Q: The site on human lysosomal thioesterase PPT2 features a tryptophan on a helix, surrounded by loops from both chains of an antibody Fv. How do the two proteins meet?

The target is: SYKPVIVVHGLFDSSYSFRHLLEYINETHPGTVVTVLDLFDGRESLRPLWEQVQGFREAVVPIMAKAPQGVHLICYSQGGLVCRALLSVMDDHNVDSFISLSSPQMGQYGDTDYLKWLFPTSMRSNLYRICYSPWGQEFSICNYWHDPHHDDLYLNASSFLALINGERDHPNATVWRKNFLRVGHLVLIGGPDDGVITPWQSSFFGFYDANETVLEMEEQLVYLRDSFGLKTLLARGAIVRCPMAGISHTAWHSNRTLYETCIEPWLS

The starting Fv is: VH: QVQLVQSGAEVKKPGSSVKVSCKASGGTFSHYAISWVRQAPGQGLEYLGYIIPIFGTANYNEKFKGRVTITADKSTSTAYMELSSLRSEDTAVYYCARVGYDSYGYEPFDYWGQGTMVTVSS VL: DVVMTQSPLSLPVTLGQPASISCRSSQSLVYSDGNTYLYWFQQRPGQSPRRLIYKVSNRDSGVPDRFSGSGSGTDFTLKISRVEAEDVGVYYCMQGTHWPYTFGQGTKLEIK

Here is the predicted structure of the unmutated complex.
Amino acid sequence: SYKPVIVVHGLFDSSYSFRHLLEYINETHPGTVVTVLDLFDGRESLRPLWEQVQGFREAVVPIMAKAPQGVHLICYSQGGLVCRALLSVMDDHNVDSFISLSSPQMGQYGDTDYLKWLFPTSMRSNLYRICYSPWGQEFSICNYWHDPHHDDLYLNASSFLALINGERDHPNATVWRKNFLRVGHLVLIGGPDDGVITPWQSSFFGFYDANETVLEMEEQLVYLRDSFGLKTLLARGAIVRCPMAGISHTAWHSNRTLYETCIEPWLS
Amino acid sequence: QVQLVQSGAEVKKPGSSVKVSCKASGGTFSHYAISWVRQAPGQGLEYLGYIIPIFGTANYNEKFKGRVTITADKSTSTAYMELSSLRSEDTAVYYCARVGYDSYGYEPFDYWGQGTMVTVSS
Amino acid sequence: DVVMTQSPLSLPVTLGQPASISCRSSQSLVYSDGNTYLYWFQQRPGQSPRRLIYKVSNRDSGVPDRFSGSGSGTDFTLKISRVEAEDVGVYYCMQGTHWPYTFGQGTKLEIK
């Protein structure tokens, strides 16, 4: 039998968005128990990410307890950050494959078409003024906003991303790294035509330098210092990179070729 | 110059709802947070919650346990606070206040509305 | 919730004399960015509150220089070097570091 699959959605999302993904899993892995967690839906996805992590932790505990052989996580967009933090704070998780589906793992710096619904005028050069304050950090998008032109403010004010990345000192950082390293595989999925995640390489732990030149994962300080275990996972052969062009942000969970290429092999 | 103008006083019965408006002028409405603070007669100040209009959702003080709804209409530069299941202890002046920002981020309450008296009595 | 405790709650002062109001928080108000989000407000009789001091010690525009704020961590003070008749009202501290943001009980300043 196949390990259970837990699905975590993104910003302004719902379980209906994953209906095609559920069909694909049923076709290729019949009998698999798939749970799409329906927490923090819609506007509730703007709640602070630490609050979301706590809520999702409470929901996954009974699922993991029923599956001592392990589970898989498929985490979409903002949900990939929730999942990564979850894997860091749970010393008892049994996750085999963590599948990060176009998630802003190193942050977001874009007012793309998806964000234009949220921001009707261009805001990316000014959003740091809102986000790098206690008032702004009470909203999820500010928890992973990463303005490369105000990196000092990001490093000091981020209540979430700078912490789970080990970019700012935290007393739990060693424990978080140990917990995250218990994952069997880290599967990174994304692509240049996403249209929302900016830069799209954030889904692969790449990000802008101060000149908006993308530095890849292996060029990032957090990788080089192995702050939360990326270098260790890569050395183990546990990181799988699956880039795919031609897929927009809302289509990752409804593209059969993407599923068959990037997701299906990891659902043992 | 920023001004916050609130709707007029209201008298309500227990169990009903009240919706107070706060219209902002002068400045960029969508960028500021609009806070709601109340003051019962002869009492101190109590923070209900705030909204950042560009996010379209609010952060609430848990004390009010889903009785407060804070919204914003960017097209009219107006924030709203609705309090439901009213009790006599909700009798208070309700203020909106702006959380403005400058080059160093948000600074709370640089401008206050005139206040809206809400009286809850049978 | 962070508890903000003001002392005294009632402060009768002779015109021209100094006044001092204490505010203590139940937790440090230093945020991760190094800033301390501690504020002082004045509410004159029959009026809306008005901000006097932001981030511990910064006077707002139009606030006379006889008002000063100081403190760190959990202990903060508002001082008025020479009280004037127009200073009558209630003074509140507020913290903006830890949601939900909270106010002190208020200190009523009166001329005796």
């Amino acid at each position: 039998s196949y390990k259970p699959v837990i699905v975590v959605h993104g910003l302004f999302d719902s379980s209906y968005s994953f209906r095609h993904l559920l069909e694909y899993i049923n076709e290729t892995h019949p009998g698999t128990v798939v749970t799409v967690l329906d927490l923090f839906d819609g506007r509730e996805s703007l709640r602070p990410l630490w609050e979301q992590v706590q809520g999702f932790r409470e929901a996954v505990v009974p699922i993991m307890a029923k599956a001592p052989q392990g589970v898989h996580l498929i985490c979409y967009s903002q949900g990939g950050l929730v999942c990564r933090a979850l894997l860091s704070v749970m010393d008892d998780h049994n996750v085999d494959s963590f599948i990060s589906l176009s998630s802003p793992q190193m942050g977001q710096y874009g007012d793309t078409d998806y964000l234009k619904w949220l921001f009707p005028t261009s805001m990316r050069s000014n959003l740091y003024r809102i986000c790098y304050s206690p008032w702004g950090q009470e909203f999820s998008i500010c928890n992973y906003w990463h303005d490369p032109h105000h990196d000092d403010l990001y490093l000091n004010a981020s209540s979430f991303l700078a912490l789970i990345n080990g970019e700012r000192d935290h007393p739990n950082a060693t424990v978080w790294r140990k917990n995250f390293l218990r994952v069997g595989h880290l599967v990174l999925i994304g692509g240049p035509d996403d249209g929302v995640i900016t830069p799209w390489q954030s889904s692969f732990f790449g990000f802008y330098d101060a000149n908006e030149t993308v530095l890849e994962m292996e060029e990032q300080l957090v990788y080089l210092r192995d702050s939360f275990g990326l270098k260790t996972l890569l050395a183990r052969g546990a990181i799988v990179r699956c880039p795919m062009a031609g897929i927009s942000h809302t289509a990752w969970h409804s593209n059969r070729t993407l599923y068959e290429t990037c997701i299906e092999p990891w659902l043992s | 110059q920023v001004q916050l103008v609130q709707s007029g006083a209201e008298v309500k019965k227990p169990g009903s709802s009240v919706k107070v408006s706060c219209k902002a002028s002068g400045g960029t409405f969508s960028h500021y947070a609009i806070s709601w603070v109340r003051q019962a007669p002869g009492q101190g100040l109590e923070y209900l919650g705030y909204i950042i209009p560009i996010f379209g959702t609010a952060n609430y003080n848990e004390k009010f346990k889903g009785r407060v709804t804070i919204t914003a209409d960017k097209s009219t530069s107006t924030a709203y606070m609705e309090l439901s299941s009213l009790r006599s202890e909700d009798t208070a002046v309700y203020y909106c206040a702006r959380v403005g920002y400058d080059s160093y981020g948000y600074e709370p309450f640089d401008y206050w509305g005139q206040g809206t008296m809400v009286t809850v009595s049978s | 919730d962070v508890v903000m405790t003001q002392s005294p709650l009632s402060l009768p002062v002779t015109l021209g004399q100094p006044a001092s109001i204490s505010c203590r928080s139940s937790q440090s108000l230093v945020y991760s960015d190094g800033n301390t989000y501690l504020y002082w407000f004045q509410q004159r009789p029959g009026q809306s509150p008005r901000r006097l001091i932001y981030k511990v010690s910064n006077r707002d525009s139009g606030v006379p220089d006889r008002f000063s704020g100081s403190g760190s961590g959990t202990d903060f003070t508002l001082k008025i070097s020479r009280v004037e008749a127009e200073d009558v009202g209630v003074y509140y501290c507020m913290q903006g570091t830890h949601w939900p943001y909270t106010f002190g009980q208020g200190t009523k300043l009166e001329i005796k």

A: Every structure and binding effect here is computed rather than measured. Numbering is sequential along each chain; binder residues carry VH or VL, and unlabelled residues are PPT2's. The tryptophan, Trp135, touches VH Tyr50, VH Pro108 and VL Tyr101, among others. VH Phe55 lies against a hydrophobic patch around Phe139, and VH Asn59 hydrogen-bonds to Arg47 and Glu138.

Q: What does VH H31S+N59Y do?

A: This mutant is expected to be a far weaker binder than the start. VH Ser31 only grazes Met123, while VH Tyr59 reaches Phe139 and the Glu138 backbone but loses the Arg47 hydrogen bond. VH Phe55 also leaves Leu127 and Ile130. Either substitution could be responsible.

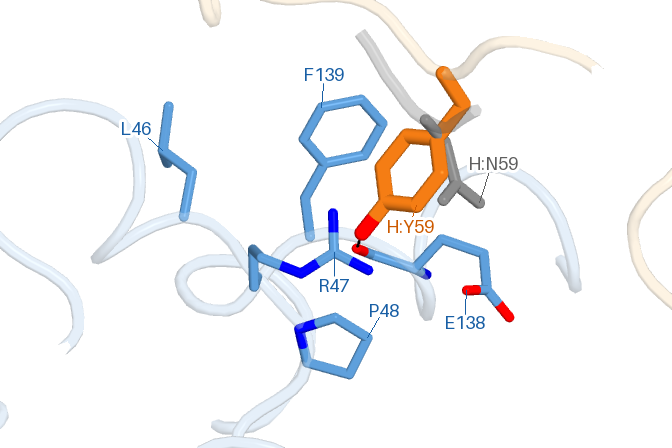
VH N59Y is shown near Arg47, Glu138 and Phe139, with the old side chain gray, the new orange and target residues blue. These views use one predicted model apiece and draw its polar contacts as dashes; the text goes by what most predictions agree on, which may be fewer bonds.

Q: And VH H31V+I54W+F55V+G105W with VL Y39V?

A: A far weaker binder is expected. No reliable pose emerges, so contacts cannot explain it, though two added tryptophans might crowd the interface.

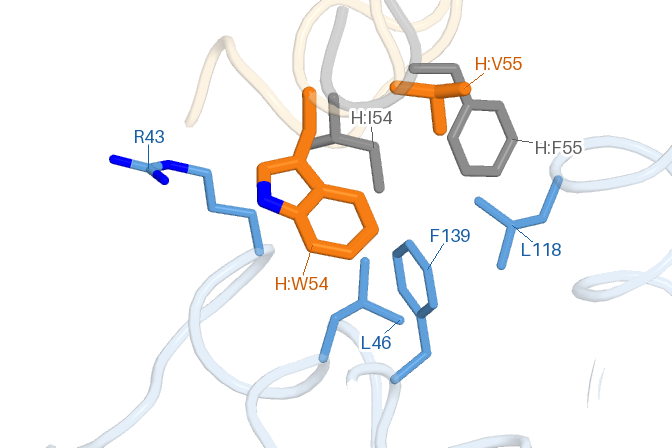
VH F55V+I54W appears near Leu46, Leu118 and Phe139, with the old binder overlaid on the new pose.

Q: What about VH H31S+V99G with VL H98Q+W99F+Y101F?

A: It is expected to be a slightly stronger binder and becomes the incumbent, the design that further substitutions build on. VL Phe101 rests against Pro134 and Trp135 without tyrosine's hydrogen bonds, and VL Phe99 still meets Glu138. VH Gly99 leaves Trp135, VH Ser31 leaves Met123, and VL Gln98 makes no lasting contact. These changes don't explain the gain.

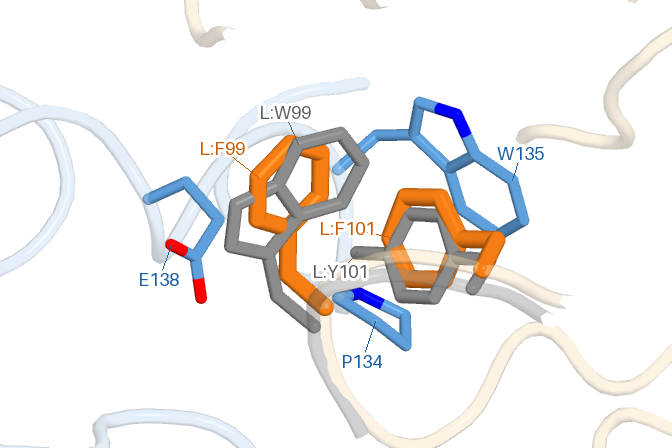
VL Y101F+W99F is shown beside Pro134, Trp135 and Glu138.

Q: How does VH Y50I+F55M with VL S32F+G96F fare?

A: The prediction is a far weaker binder, with no dependable pose. The substitutions remove rings that meet Trp135 and Phe139, and the VL serine that bonds to Asn156, but their effects cannot be separated.

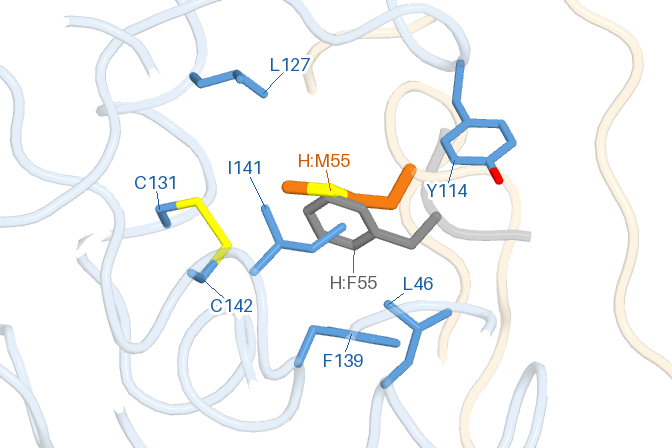
VH F55M is shown among Phe139, Ile141 and Cys142.

Q: And VH A58T with VL F99W?

A: It is expected to be slightly weaker. VL Trp99 touches Glu138 as phenylalanine does, and VH position 58 stays marginal, losing a glancing contact with Arg47. The cause is unclear.

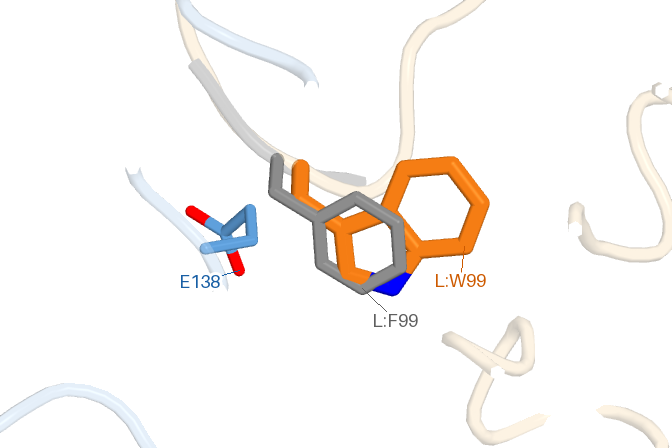
VL F99W is drawn beside Glu138.

Q: What comes of VH Y101E+Y106R with VL S32L+G96M?

A: Predicted binding is about the same, so the incumbent stays. VH Glu101 forms a salt bridge with Arg129, and VL Met96 meets Trp135. However, VH Arg106 shifts from Ile130 to Arg129, and VL Leu32 trades the Asn156 hydrogen bond for contact with Ala157 and Ser159. Gains and losses may cancel.

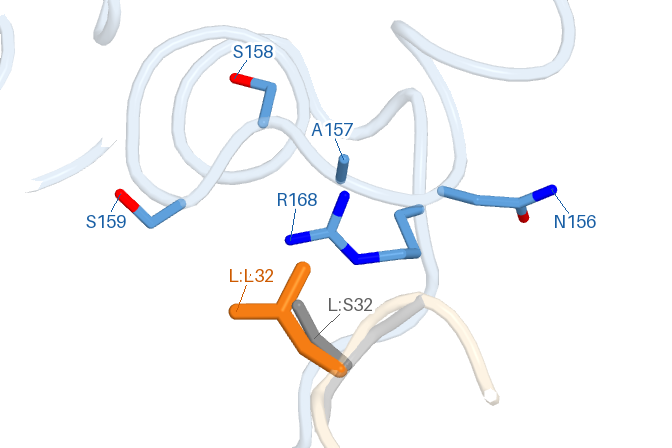
VL S32L appears near Asn156, Ala157 and Ser159.

Q: What about VH S31D+G100S+S103D with VL Q98K+F99W?

A: This is expected to be a stronger binder, and it replaces the incumbent. VH Asp31 restores contact with Met123, and VL Trp99 keeps Glu138; the other three have no steady partners. Elsewhere, VH Tyr47 gains a hydrogen bond to Trp135, and VH Tyr101 reaches Ile130. The loops may settle better, but no single substitution earns the credit.

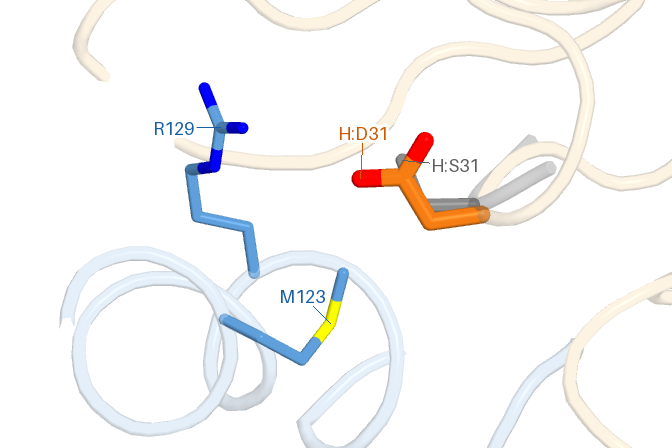
VH S31D is shown with Met123 and Arg129.

Q: And VH Y104T alone?

A: Little change in binding is expected, and it isn't kept. Neither side chain holds a contact with PPT2, which probably explains the tolerance.

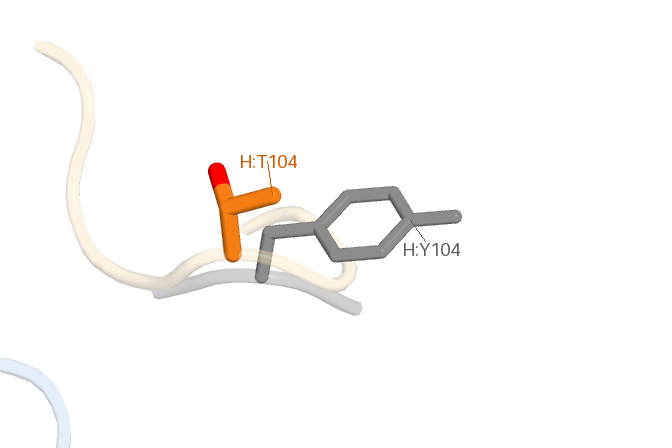
VH Y104T has no target residue close enough to draw.

Q: How about VH N59E+D103S?

A: A weaker binder is expected. VH Glu59 forms a salt bridge with Arg47 but puts negative charge beside Glu138, whereas neutral asparagine hydrogen-bonds to both. Repulsion may contribute, although VH position 103, out of contact either way, could act indirectly.

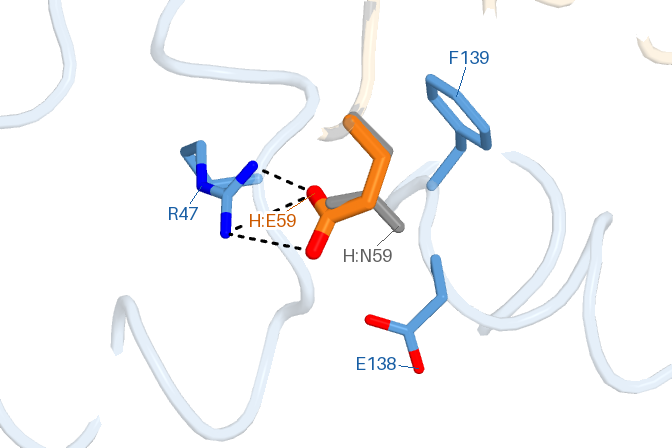
VH N59E is drawn near Arg47, Glu138 and Phe139.

Q: And VH A33S+D103S?

A: It too is expected to be weaker. VH Ala33 brushes Ile130 and Trp135, and the more polar serine loses that touch. Again, the accompanying VH D103S prevents assigning blame.

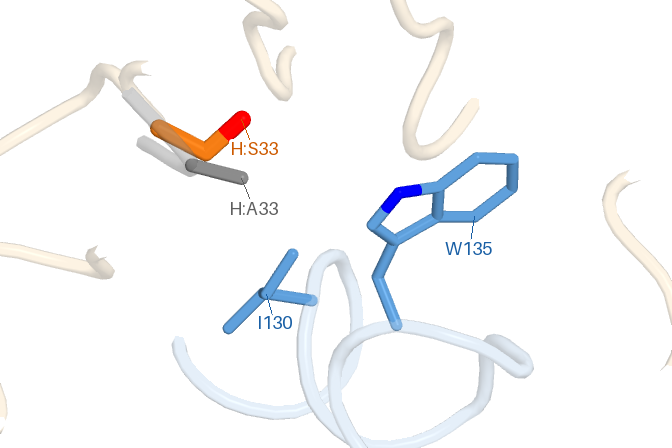
VH A33S appears beside Ile130 and Trp135.

Q: What does VH T57G+N59R+E62Q do?

A: It is expected to be a slightly stronger binder and is carried forward. The long VH Arg59 forms salt bridges with Glu51 and Glu138 and reaches Pro48, perhaps offsetting the like charge of nearby Arg47. VH Gly57 gives up most of threonine's contact with Arg43, Leu46 and Phe139, while VH position 62 stays out of contact. None is tested alone.

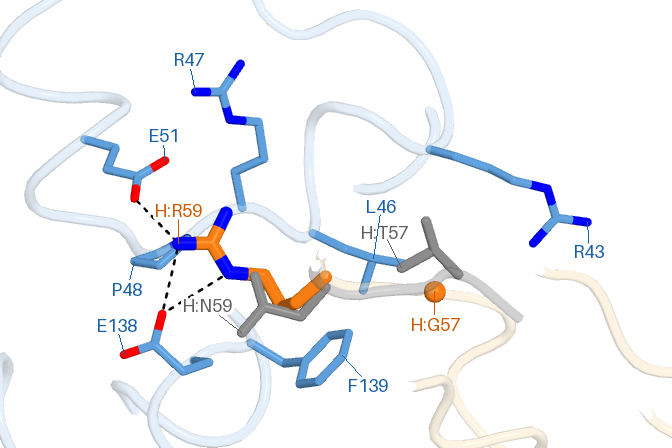
VH N59R+T57G is shown with Arg43, Arg47, Glu51 and Glu138.

Q: And VH D103S+Y104T?

A: Expected binding is level with the incumbent, which stays. Neither position has a steady contact before or after. This suggests that VH N59E and VH A33S drive the earlier losses, though the background differs.

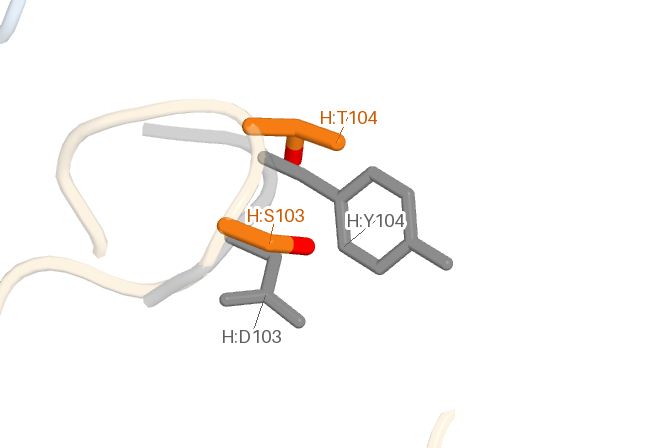
VH Y104T+D103S appears with no target residue near enough to draw.

Q: What about VH Y50I+F55M+P108L?

A: The mutant is expected to be a weaker binder. VH Ile50 keeps Phe139 but loses both packing and hydrogen bonding with Trp135, and VH Tyr47 loses its bond there too. VH Met55 exchanges Ile141 for Cys131, and VH Leu108 still meets Trp135. A looser hold on the tryptophan is a plausible cause.

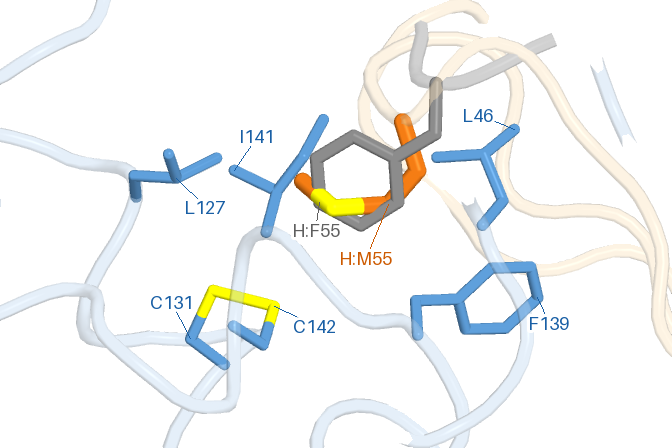
VH F55M is drawn among Leu127, Cys131, Phe139 and Cys142.

Q: And VH R59D with VL Y31L?

A: Binding is predicted to be about unchanged, so neither is kept. VH Asp59 swaps the glutamate salt bridges for one with Arg47, while lying near Glu138, and VL Leu31 only skims Pro134, where tyrosine rests. Charge alone therefore seems not to explain VH position 59.

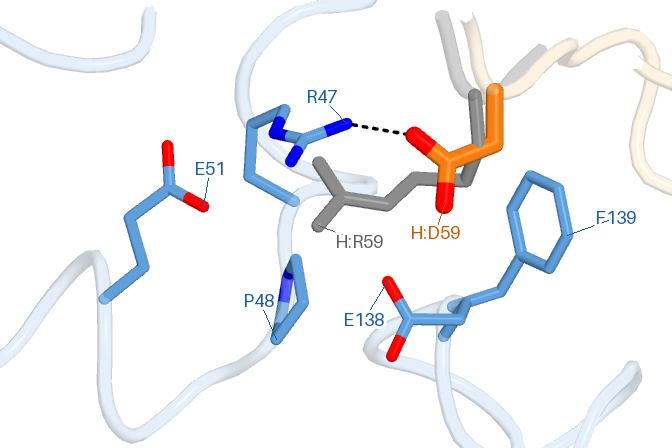
VH R59D is shown near Arg47, Glu51 and Glu138.

Q: Which design comes out best?

A: The incumbent that adds VH T57G+N59R+E62Q, expected to be a far stronger binder than the start, with a confidently modelled interface. Altogether it carries VH H31D+T57G+N59R+E62Q+V99G+G100S+S103D and VL H98K+Y101F.

Its sequence is: VH: QVQLVQSGAEVKKPGSSVKVSCKASGGTFSDYAISWVRQAPGQGLEYLGYIIPIFGGARYNQKFKGRVTITADKSTSTAYMELSSLRSEDTAVYYCARGSYDDYGYEPFDYWGQGTMVTVSS VL: DVVMTQSPLSLPVTLGQPASISCRSSQSLVYSDGNTYLYWFQQRPGQSPRRLIYKVSNRDSGVPDRFSGSGSGTDFTLKISRVEAEDVGVYYCMQGTKWPFTFGQGTKLEIK

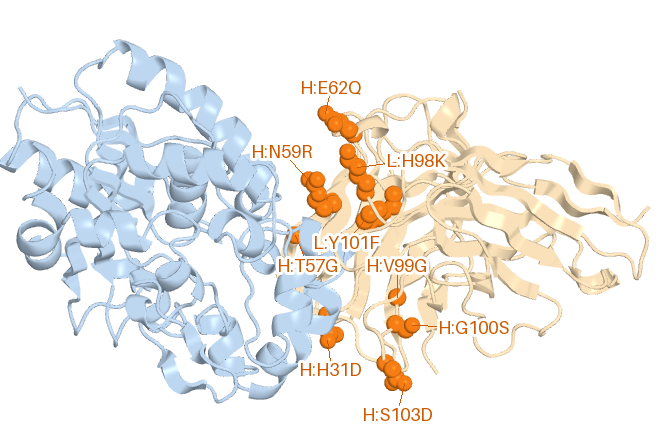
The whole complex shows PPT2 in pale blue and the binder in pale orange, with side chains changed from the start as orange spheres.

Q: What does this target want from a binder?

A: The predictions favor a largely aromatic enclosure for Pro134 and Trp135: VH Tyr47 and VH Tyr50 supply hydrogen bonds, while VH Tyr106, VH Pro108 and VL Phe101 supply packing. Hydrophobic VH Ile52, VH Ile54 and VH Phe55 cover the neighbouring patch, and VL Ser32 and VL Asp33 bond to the Asn156 backbone.

VH position 59 faces mixed charges and appears to suit arginine, with asparagine and aspartate workable. VH position 104 needs no ring. The changes to avoid, each seen only in combination, are tyrosine or glutamate at VH 59, serine at VH 33, and loss of the rings at VH 50 and VH 55.